How does a small helical protein grip a surface that is part oil and part salt? On FlgB, a flagellar basal body rod protein from Photobacterium, the site in question mixes phenylalanines, leucines and methionines with charged side chains, so a binder must cover the greasy groups while leaving the charges either partnered or in water. Every structure and every change in binding described here comes from computation, and none has been checked by measurement.

The target sequence: MLDSTLGFFSSALAIREQQLSLVSANIANRDTPNYKARDLEFNDVLTKLLKSDENNKNTIMGDIKFRGEITPKLDGNTVNDALETSKFSEYTTDYQMALEMLTTTRDSRLAAIRGK

The starting design, a 72-residue minibinder: SERRRRYGEAARRAVEAAVRRYPDEAPRIREIFREAFAAPDSPEKLGRLSLFLARSFGLDDLRPELEELIRQ

Modelled complex:
Amino acid sequence: MLDSTLGFFSSALAIREQQLSLVSANIANRDTPNYKARDLEFNDVLTKLLKSDENNKNTIMGDIKFRGEITPKLDGNTVNDALETSKFSEYTTDYQMALEMLTTTRDSRLAAIRGK
Amino acid sequence: SERRRRYGEAARRAVEAAVRRYPDEAPRIREIFREAFAAPDSPEKLGRLSLFLARSFGLDDLRPELEELIRQ
């Protein structure tokens, strides 16, 4: 039985970092002609994450997808500033939740090992 | 307490929804979260873990209910 719980939360943290990187790139390119905003859905990579028996030995990269259902600007750019800012906030919160669960699980495990 | 009981029930519902969405991975999902839900020492941590589950597993039907529960 592998350390699946800590491995899962560690991998979840890495995926949230990838999402933040994509959103940051979208924001940086909001004025770049023909730039298409990109994202990574956490649950799209989840089956890969759940099937891995090697706790996060590889960087897991999900299928990066263009955001659907966005009307391009006149220059072909699809970045919506308000949407990207909202996603940045959401993904930051999800990152912090993953970190808290990782820390909480580790602390609880350490307490149980020490017997008090 | 009543809050711990309500959040515990929410956690169980989130795990069952995740298992239903990813049935081939059910044993691993249950293993990961059995330990994770035993670790928190407060109802608030149980609530946040439940919401993390809902967001991470794409449990769109359950997610608004959990968000409302945690706000209250």

Each candidate carries one or more mutations of the incumbent, the best binder so far. The target never changes.

What follows from mutating lysine 45 to glutamine? In the binder's third helix, Lys45 only grazes target Glu100, Met101 and Thr104. Predicted affinity is about the same, and the starting design remains the incumbent. The glutamine brushes target Met97 and Glu100, so one marginal contact seems to replace another.

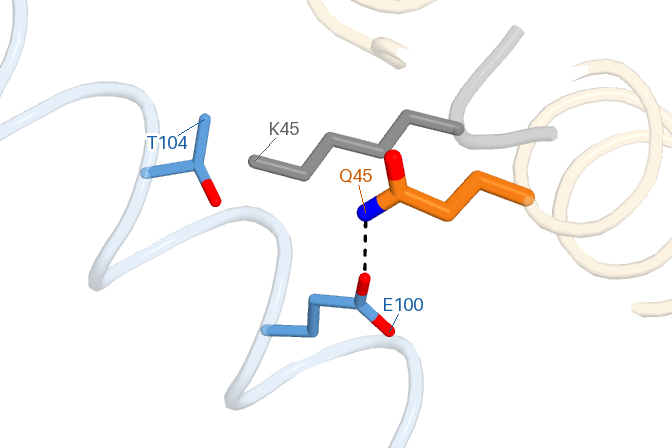
Lysine 45 to glutamine, with the old side chain in gray, the new one in orange, and target Glu100 and Thr104 in blue. Throughout, dashed lines are the polar contacts of just the one model drawn; the discussion ignores those that don't recur across predictions.

How does the binder fare with arginine 48 to histidine? Its Arg48, also in the third helix, forms a salt bridge with target Glu100. The candidate ranks level with the incumbent and is not kept. Histidine rests against the same glutamate and hydrogen-bonds to it, which may make up for the salt bridge.

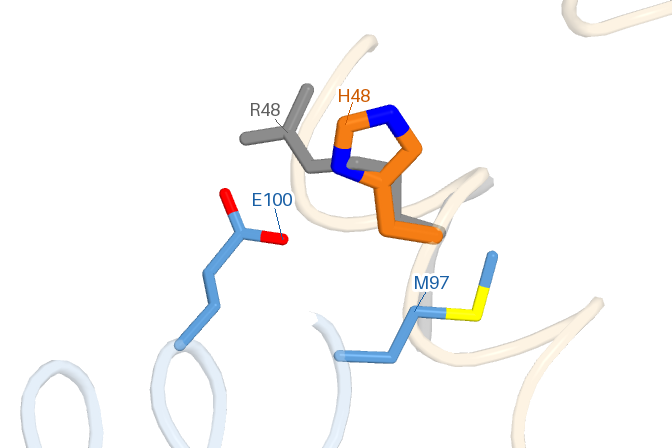
Arginine 48 to histidine, with target Met97 and Glu100.

What about glutamate 25 to phenylalanine, arginine 28 to aspartate and arginine 48 to asparagine together? Binder Glu25, in a loop, lies against target Leu50 and Lys51. Binder Arg28, in the second helix, touches target Leu50 and hydrogen-bonds to the backbone there and at Ser52, while binder Arg48 pairs with target Glu100.

Predicted affinity falls, and the incumbent stays. The phenylalanine keeps only target Leu50, the aspartate has no stable contact, and the asparagine just reaches target Met97. Binder Tyr22 and Ile29 also lose target Leu46 and Leu50, respectively. These losses probably add up, but no single mutation can be blamed.

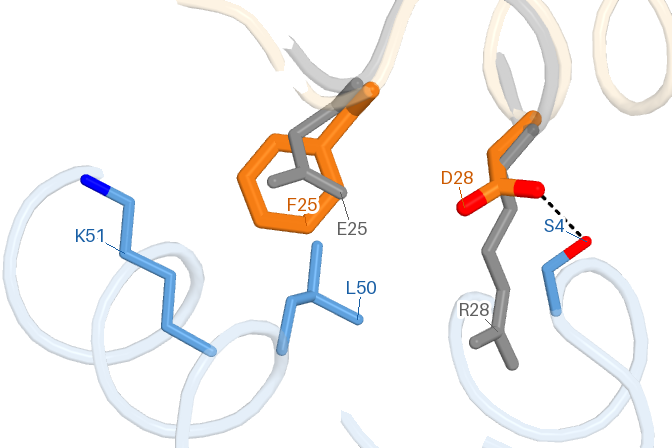
Arginine 28 to aspartate and glutamate 25 to phenylalanine, with target Ser4, Leu50 and Lys51 and the old binder overlaid on the new pose.

What does isoleucine 32 to glutamine do? From the binder's second helix, Ile32 presses against target Ser4 and Phe8. This candidate is expected to be a far weaker binder and is dropped. It cannot be placed on the target with confidence, so its contacts are unknown. A polar amide is plausibly a poor substitute for a branched hydrocarbon beside an aromatic ring.

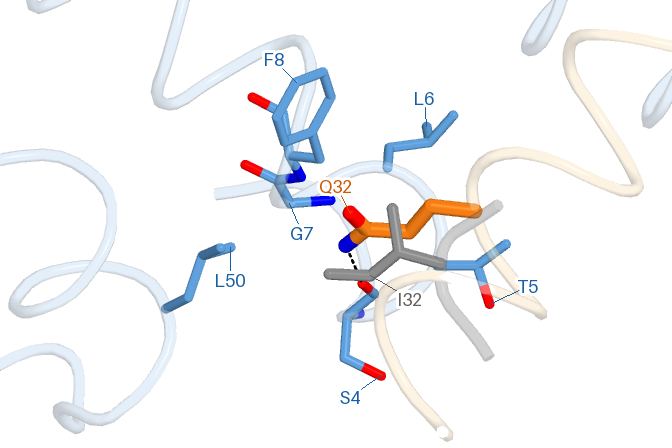
Isoleucine 32 to glutamine, with target residues including Ser4, Phe8 and Leu50.

And glutamate 35 to histidine? Binder Glu35, in the second helix, hydrogen-bonds to target Thr5 and forms a salt bridge with target Arg109. Predicted affinity hardly moves, leaving the incumbent in place. Histidine gives up both polar links and leans on the threonine, which suggests that this salt bridge is replaceable.

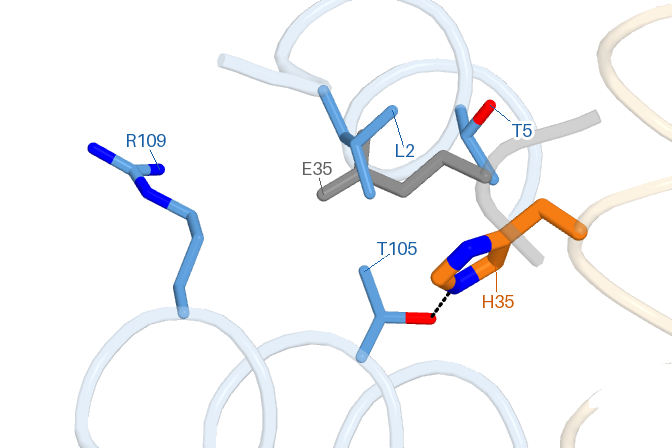
Glutamate 35 to histidine, with target Leu2, Thr5, Thr105 and Arg109.

What comes of leucine 53 to phenylalanine? Leu53, in the binder's third helix, has no lasting contact with the target at this stage. The candidate is a poorer predicted binder and is set aside. The new ring does reach target Phe9, so the contacts do not explain the loss. Its bulk may disturb the packing around it.

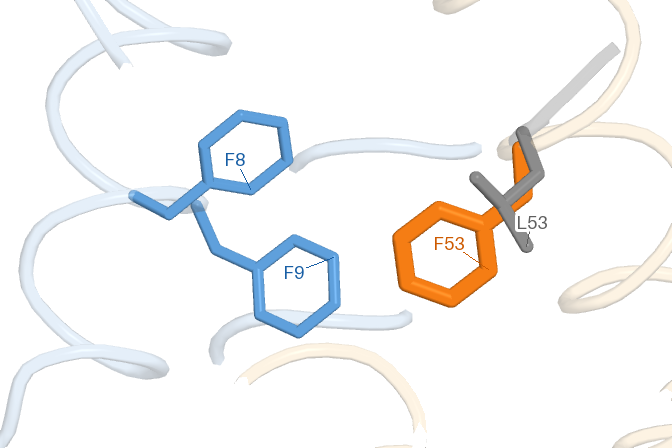
Leucine 53 to phenylalanine, with target Phe8 and Phe9.

Where does arginine 21 to lysine lead? Arg21, in the binder's first helix, makes only glancing contact with target Asn43. The ranking is essentially unchanged, and the arginine stays. Lysine preserves both the positive charge and the faint contact, a likely reason for the tie. Binder Lys45 also settles against target Glu100, with no evident benefit.

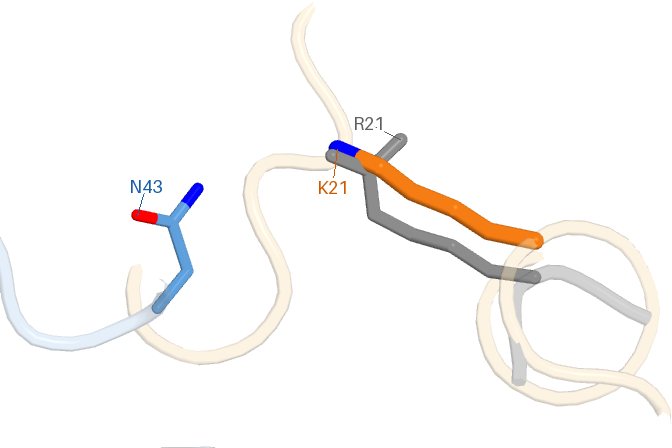
Arginine 21 to lysine, with target Asn43.

What happens with isoleucine 32 to lysine? This again replaces the binder side chain that lies on target Ser4 and Phe8. Predicted affinity is far lower, so the isoleucine remains. No reliable pose emerges. Lysine has a long hydrocarbon stem, but its charged tip is presumably costly to bury beside a phenylalanine.

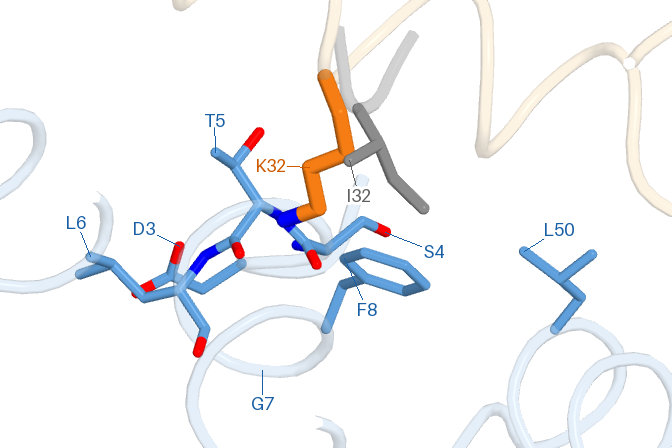
Isoleucine 32 to lysine, overlaid on the earlier design's pose, with target residues including Asp3, Ser4 and Phe8.

How does the opposite charge behave, in isoleucine 32 to glutamate? The same contacts with target Ser4 and Phe8 are involved. The candidate ranks far lower and is discarded, again without a trustworthy pose. Neutral polar, positive and negative replacements all fare badly, so the likely common cause is the loss of isoleucine's nonpolar surface and shape.

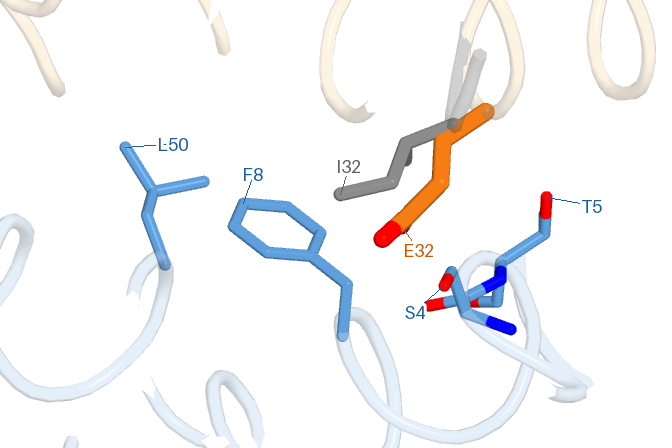
Isoleucine 32 to glutamate, overlaid on the earlier design's pose, with target Ser4, Thr5, Phe8 and Leu50.

What is the effect of leucine 49 to aspartate? Leu49, in the binder's third helix, sits against target Met101. Predicted affinity is lower, and the incumbent holds. The aspartate still touches the methionine, but a short, charged side chain is probably a poor partner for that greasy one. Binder Ala36 also loses target Phe9, although binder Lys45 and Phe52 gain contacts with target Thr104 and Met101, respectively.

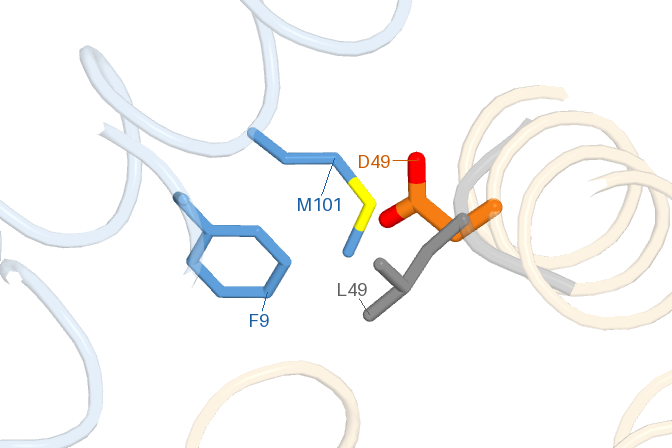
Leucine 49 to aspartate, with target Phe9 and Met101.

How does serine 56 to tyrosine turn out? Ser56, in the binder's third helix, hydrogen-bonds to target Arg16 and nestles against target Phe42. The result is a much poorer predicted binder, which is not carried forward. Its position on the target is uncertain. A reasonable inference is that the large ring cannot fit where serine does, or put its hydroxyl in the same place.

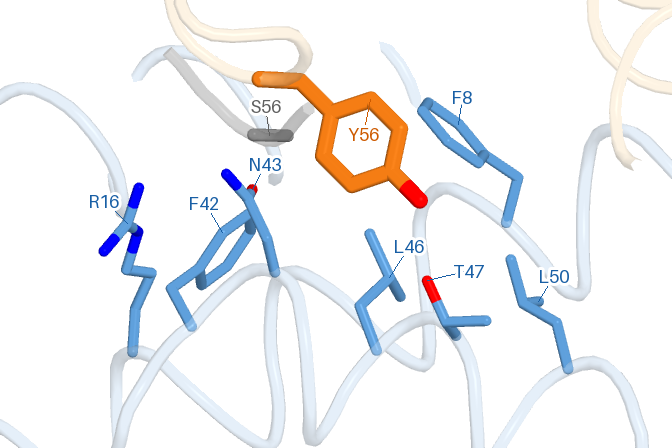
Serine 56 to tyrosine, with target residues including Phe8, Arg16, Phe42 and Leu46.

What about proline 64 to alanine? Pro64 lies in the binder's fourth helix and has no regular contact with the target. Predicted affinity rises, and this candidate becomes the incumbent. The alanine makes no stable contact either, though binder Arg48 now rests on target Met97. Proline lacks the backbone hydrogen that helices use for bonding, whereas alanine favors helices, so the gain may come indirectly through the binder's fold.

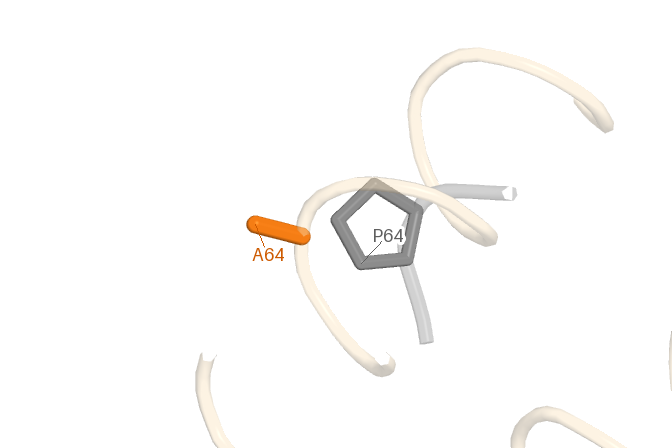
Proline 64 to alanine, with no target residue near enough to draw.

What do arginine 3 to lysine, arginine 28 to alanine and isoleucine 29 to valine do together? Binder Arg3, in the first helix, has no settled target contact. In the second helix, binder Arg28 hydrogen-bonds to the backbone of target Leu50 and Ser52, and binder Ile29 lies on that leucine.

The candidate ranks higher and takes over as incumbent, adding all three mutations to Ala64. The lysine remains uninvolved, the new alanine only skims target Ser4 and Leu50, and the valine keeps its hold on the leucine. Binder Ala39 gains target Met101, and binder Phe52 and Ser56 gain target Phe8, while binder Arg48 loses its salt bridge to target Glu100. Smaller side chains may let the helices seat more closely on the nonpolar surface, but the credit belongs to the set.

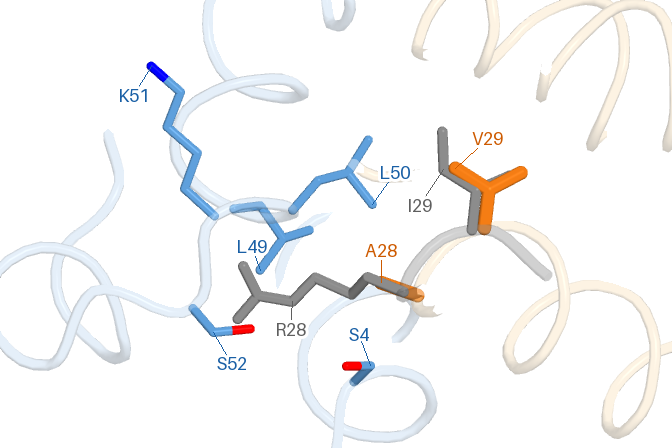
Arginine 28 to alanine and isoleucine 29 to valine, with target residues including Ser4, Leu50 and Ser52.

What follows from glutamate 31 to alanine, lysine 45 to glutamine and leucine 66 to valine? Binder Glu31, in the second helix, scarcely meets target Thr5, and binder Leu66, in the fourth, has no persistent target contact. In this incumbent, Lys45 forms a salt bridge with target Glu100.

Predicted affinity falls sharply, and none of the three is kept. The alanine and valine make no stable contacts, and the glutamine only grazes target Thr104. Binder Arg48 regains its bridge to target Glu100, but binder Leu53 and Ser56 both come off target Phe8. Looser packing on that ring may explain the drop. The glutamine was harmless alone in the starting design, but that does not establish its role here.

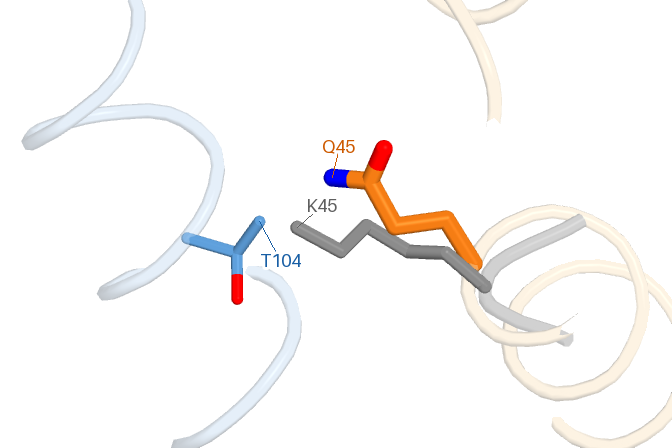
Lysine 45 to glutamine, with target Thr104 and the old binder overlaid on the new pose.

How do valine 15 to leucine, glutamate 25 to glutamine and proline 40 to valine fare? Binder Val15, in the first helix, and Pro40, in a loop, lack steady target contacts, while binder Glu25 lies along target Leu50 and Lys51. The candidate ranks about the same, so the incumbent continues. Glutamine keeps both contacts, hinting that the charge there matters little, and the other two positions stay unengaged. Binder Ile32 loses target Ser4 and binder Ala39 loses target Met101, at no apparent net cost.

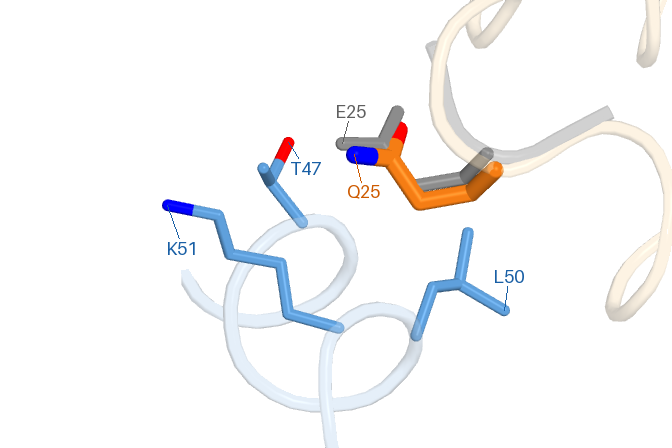
Glutamate 25 to glutamine, with target Thr47, Leu50 and Lys51.

What does alanine 14 to methionine do? Ala14, in the binder's first helix, makes no sustained contact with the target. Predicted affinity stays about level, and the mutation is not adopted. The methionine finds no target partner either, while the salt bridge to target Glu100 passes from binder Lys45 to Arg48. The two appear able to stand in for each other.

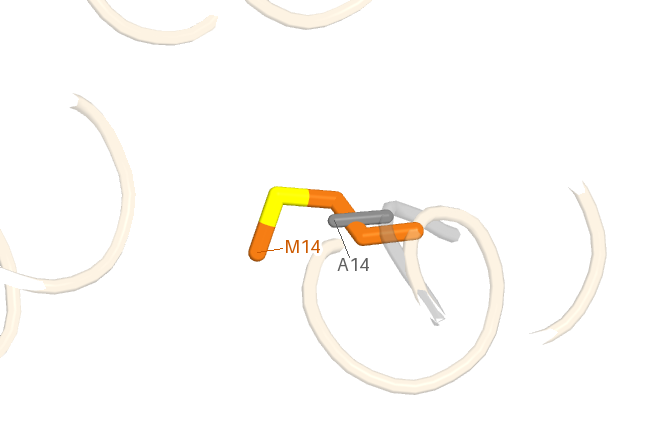
Alanine 14 to methionine, with no target residue close enough to show.

Which design is best overall? It is the incumbent carrying arginine 3 to lysine, arginine 28 to alanine, isoleucine 29 to valine and proline 64 to alanine. It is expected to be a far stronger binder than the starting design, and its interface is modelled with confidence.

Its sequence: SEKRRRYGEAARRAVEAAVRRYPDEAPAVREIFREAFAAPDSPEKLGRLSLFLARSFGLDDLRAELEELIRQ

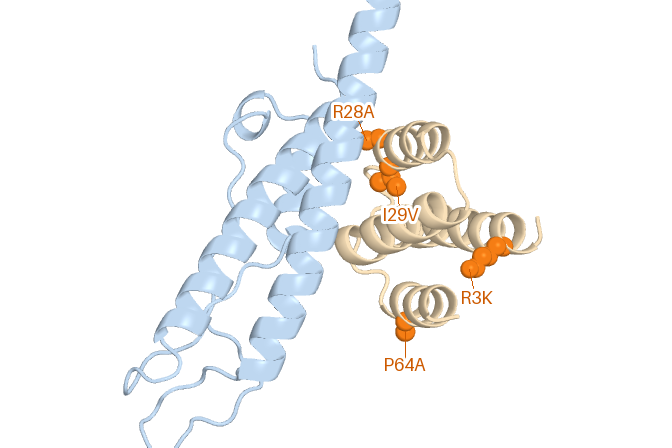
The whole final complex, with the target in pale blue, the binder in pale orange, and side chains that differ from the start as orange spheres.

What, then, does this target want from a binder? The predictions favor a largely nonpolar face on the binder's second and third helices. Binder Ile32, Phe52, Leu53, Ser56 and Phe57 gather around target Phe8, binder Ala36 and Phe52 cover target Phe9, and binder Leu49 meets target Met97 and Met101. Binder Tyr22, Glu25 and Val29 extend the contact to target Leu50. Single mutations support hydrophobic side chains at binder positions 32 and 49, leucine over phenylalanine at 53, and a small residue at 56, where serine hydrogen-bonds to target Arg16.

The salt bridges look more forgiving: histidine is tolerated at binder position 35 or 48, and either Lys45 or Arg48 can pair with target Glu100. The bridge from binder Arg55 to target Asp94 is untested. The predictions also favor alanine over proline at binder position 64 and, as a group, lysine at 3 with smaller residues at 28 and 29. They argue against polar or charged side chains at 32, aspartate at 49, and added aromatic bulk at 53 or 56.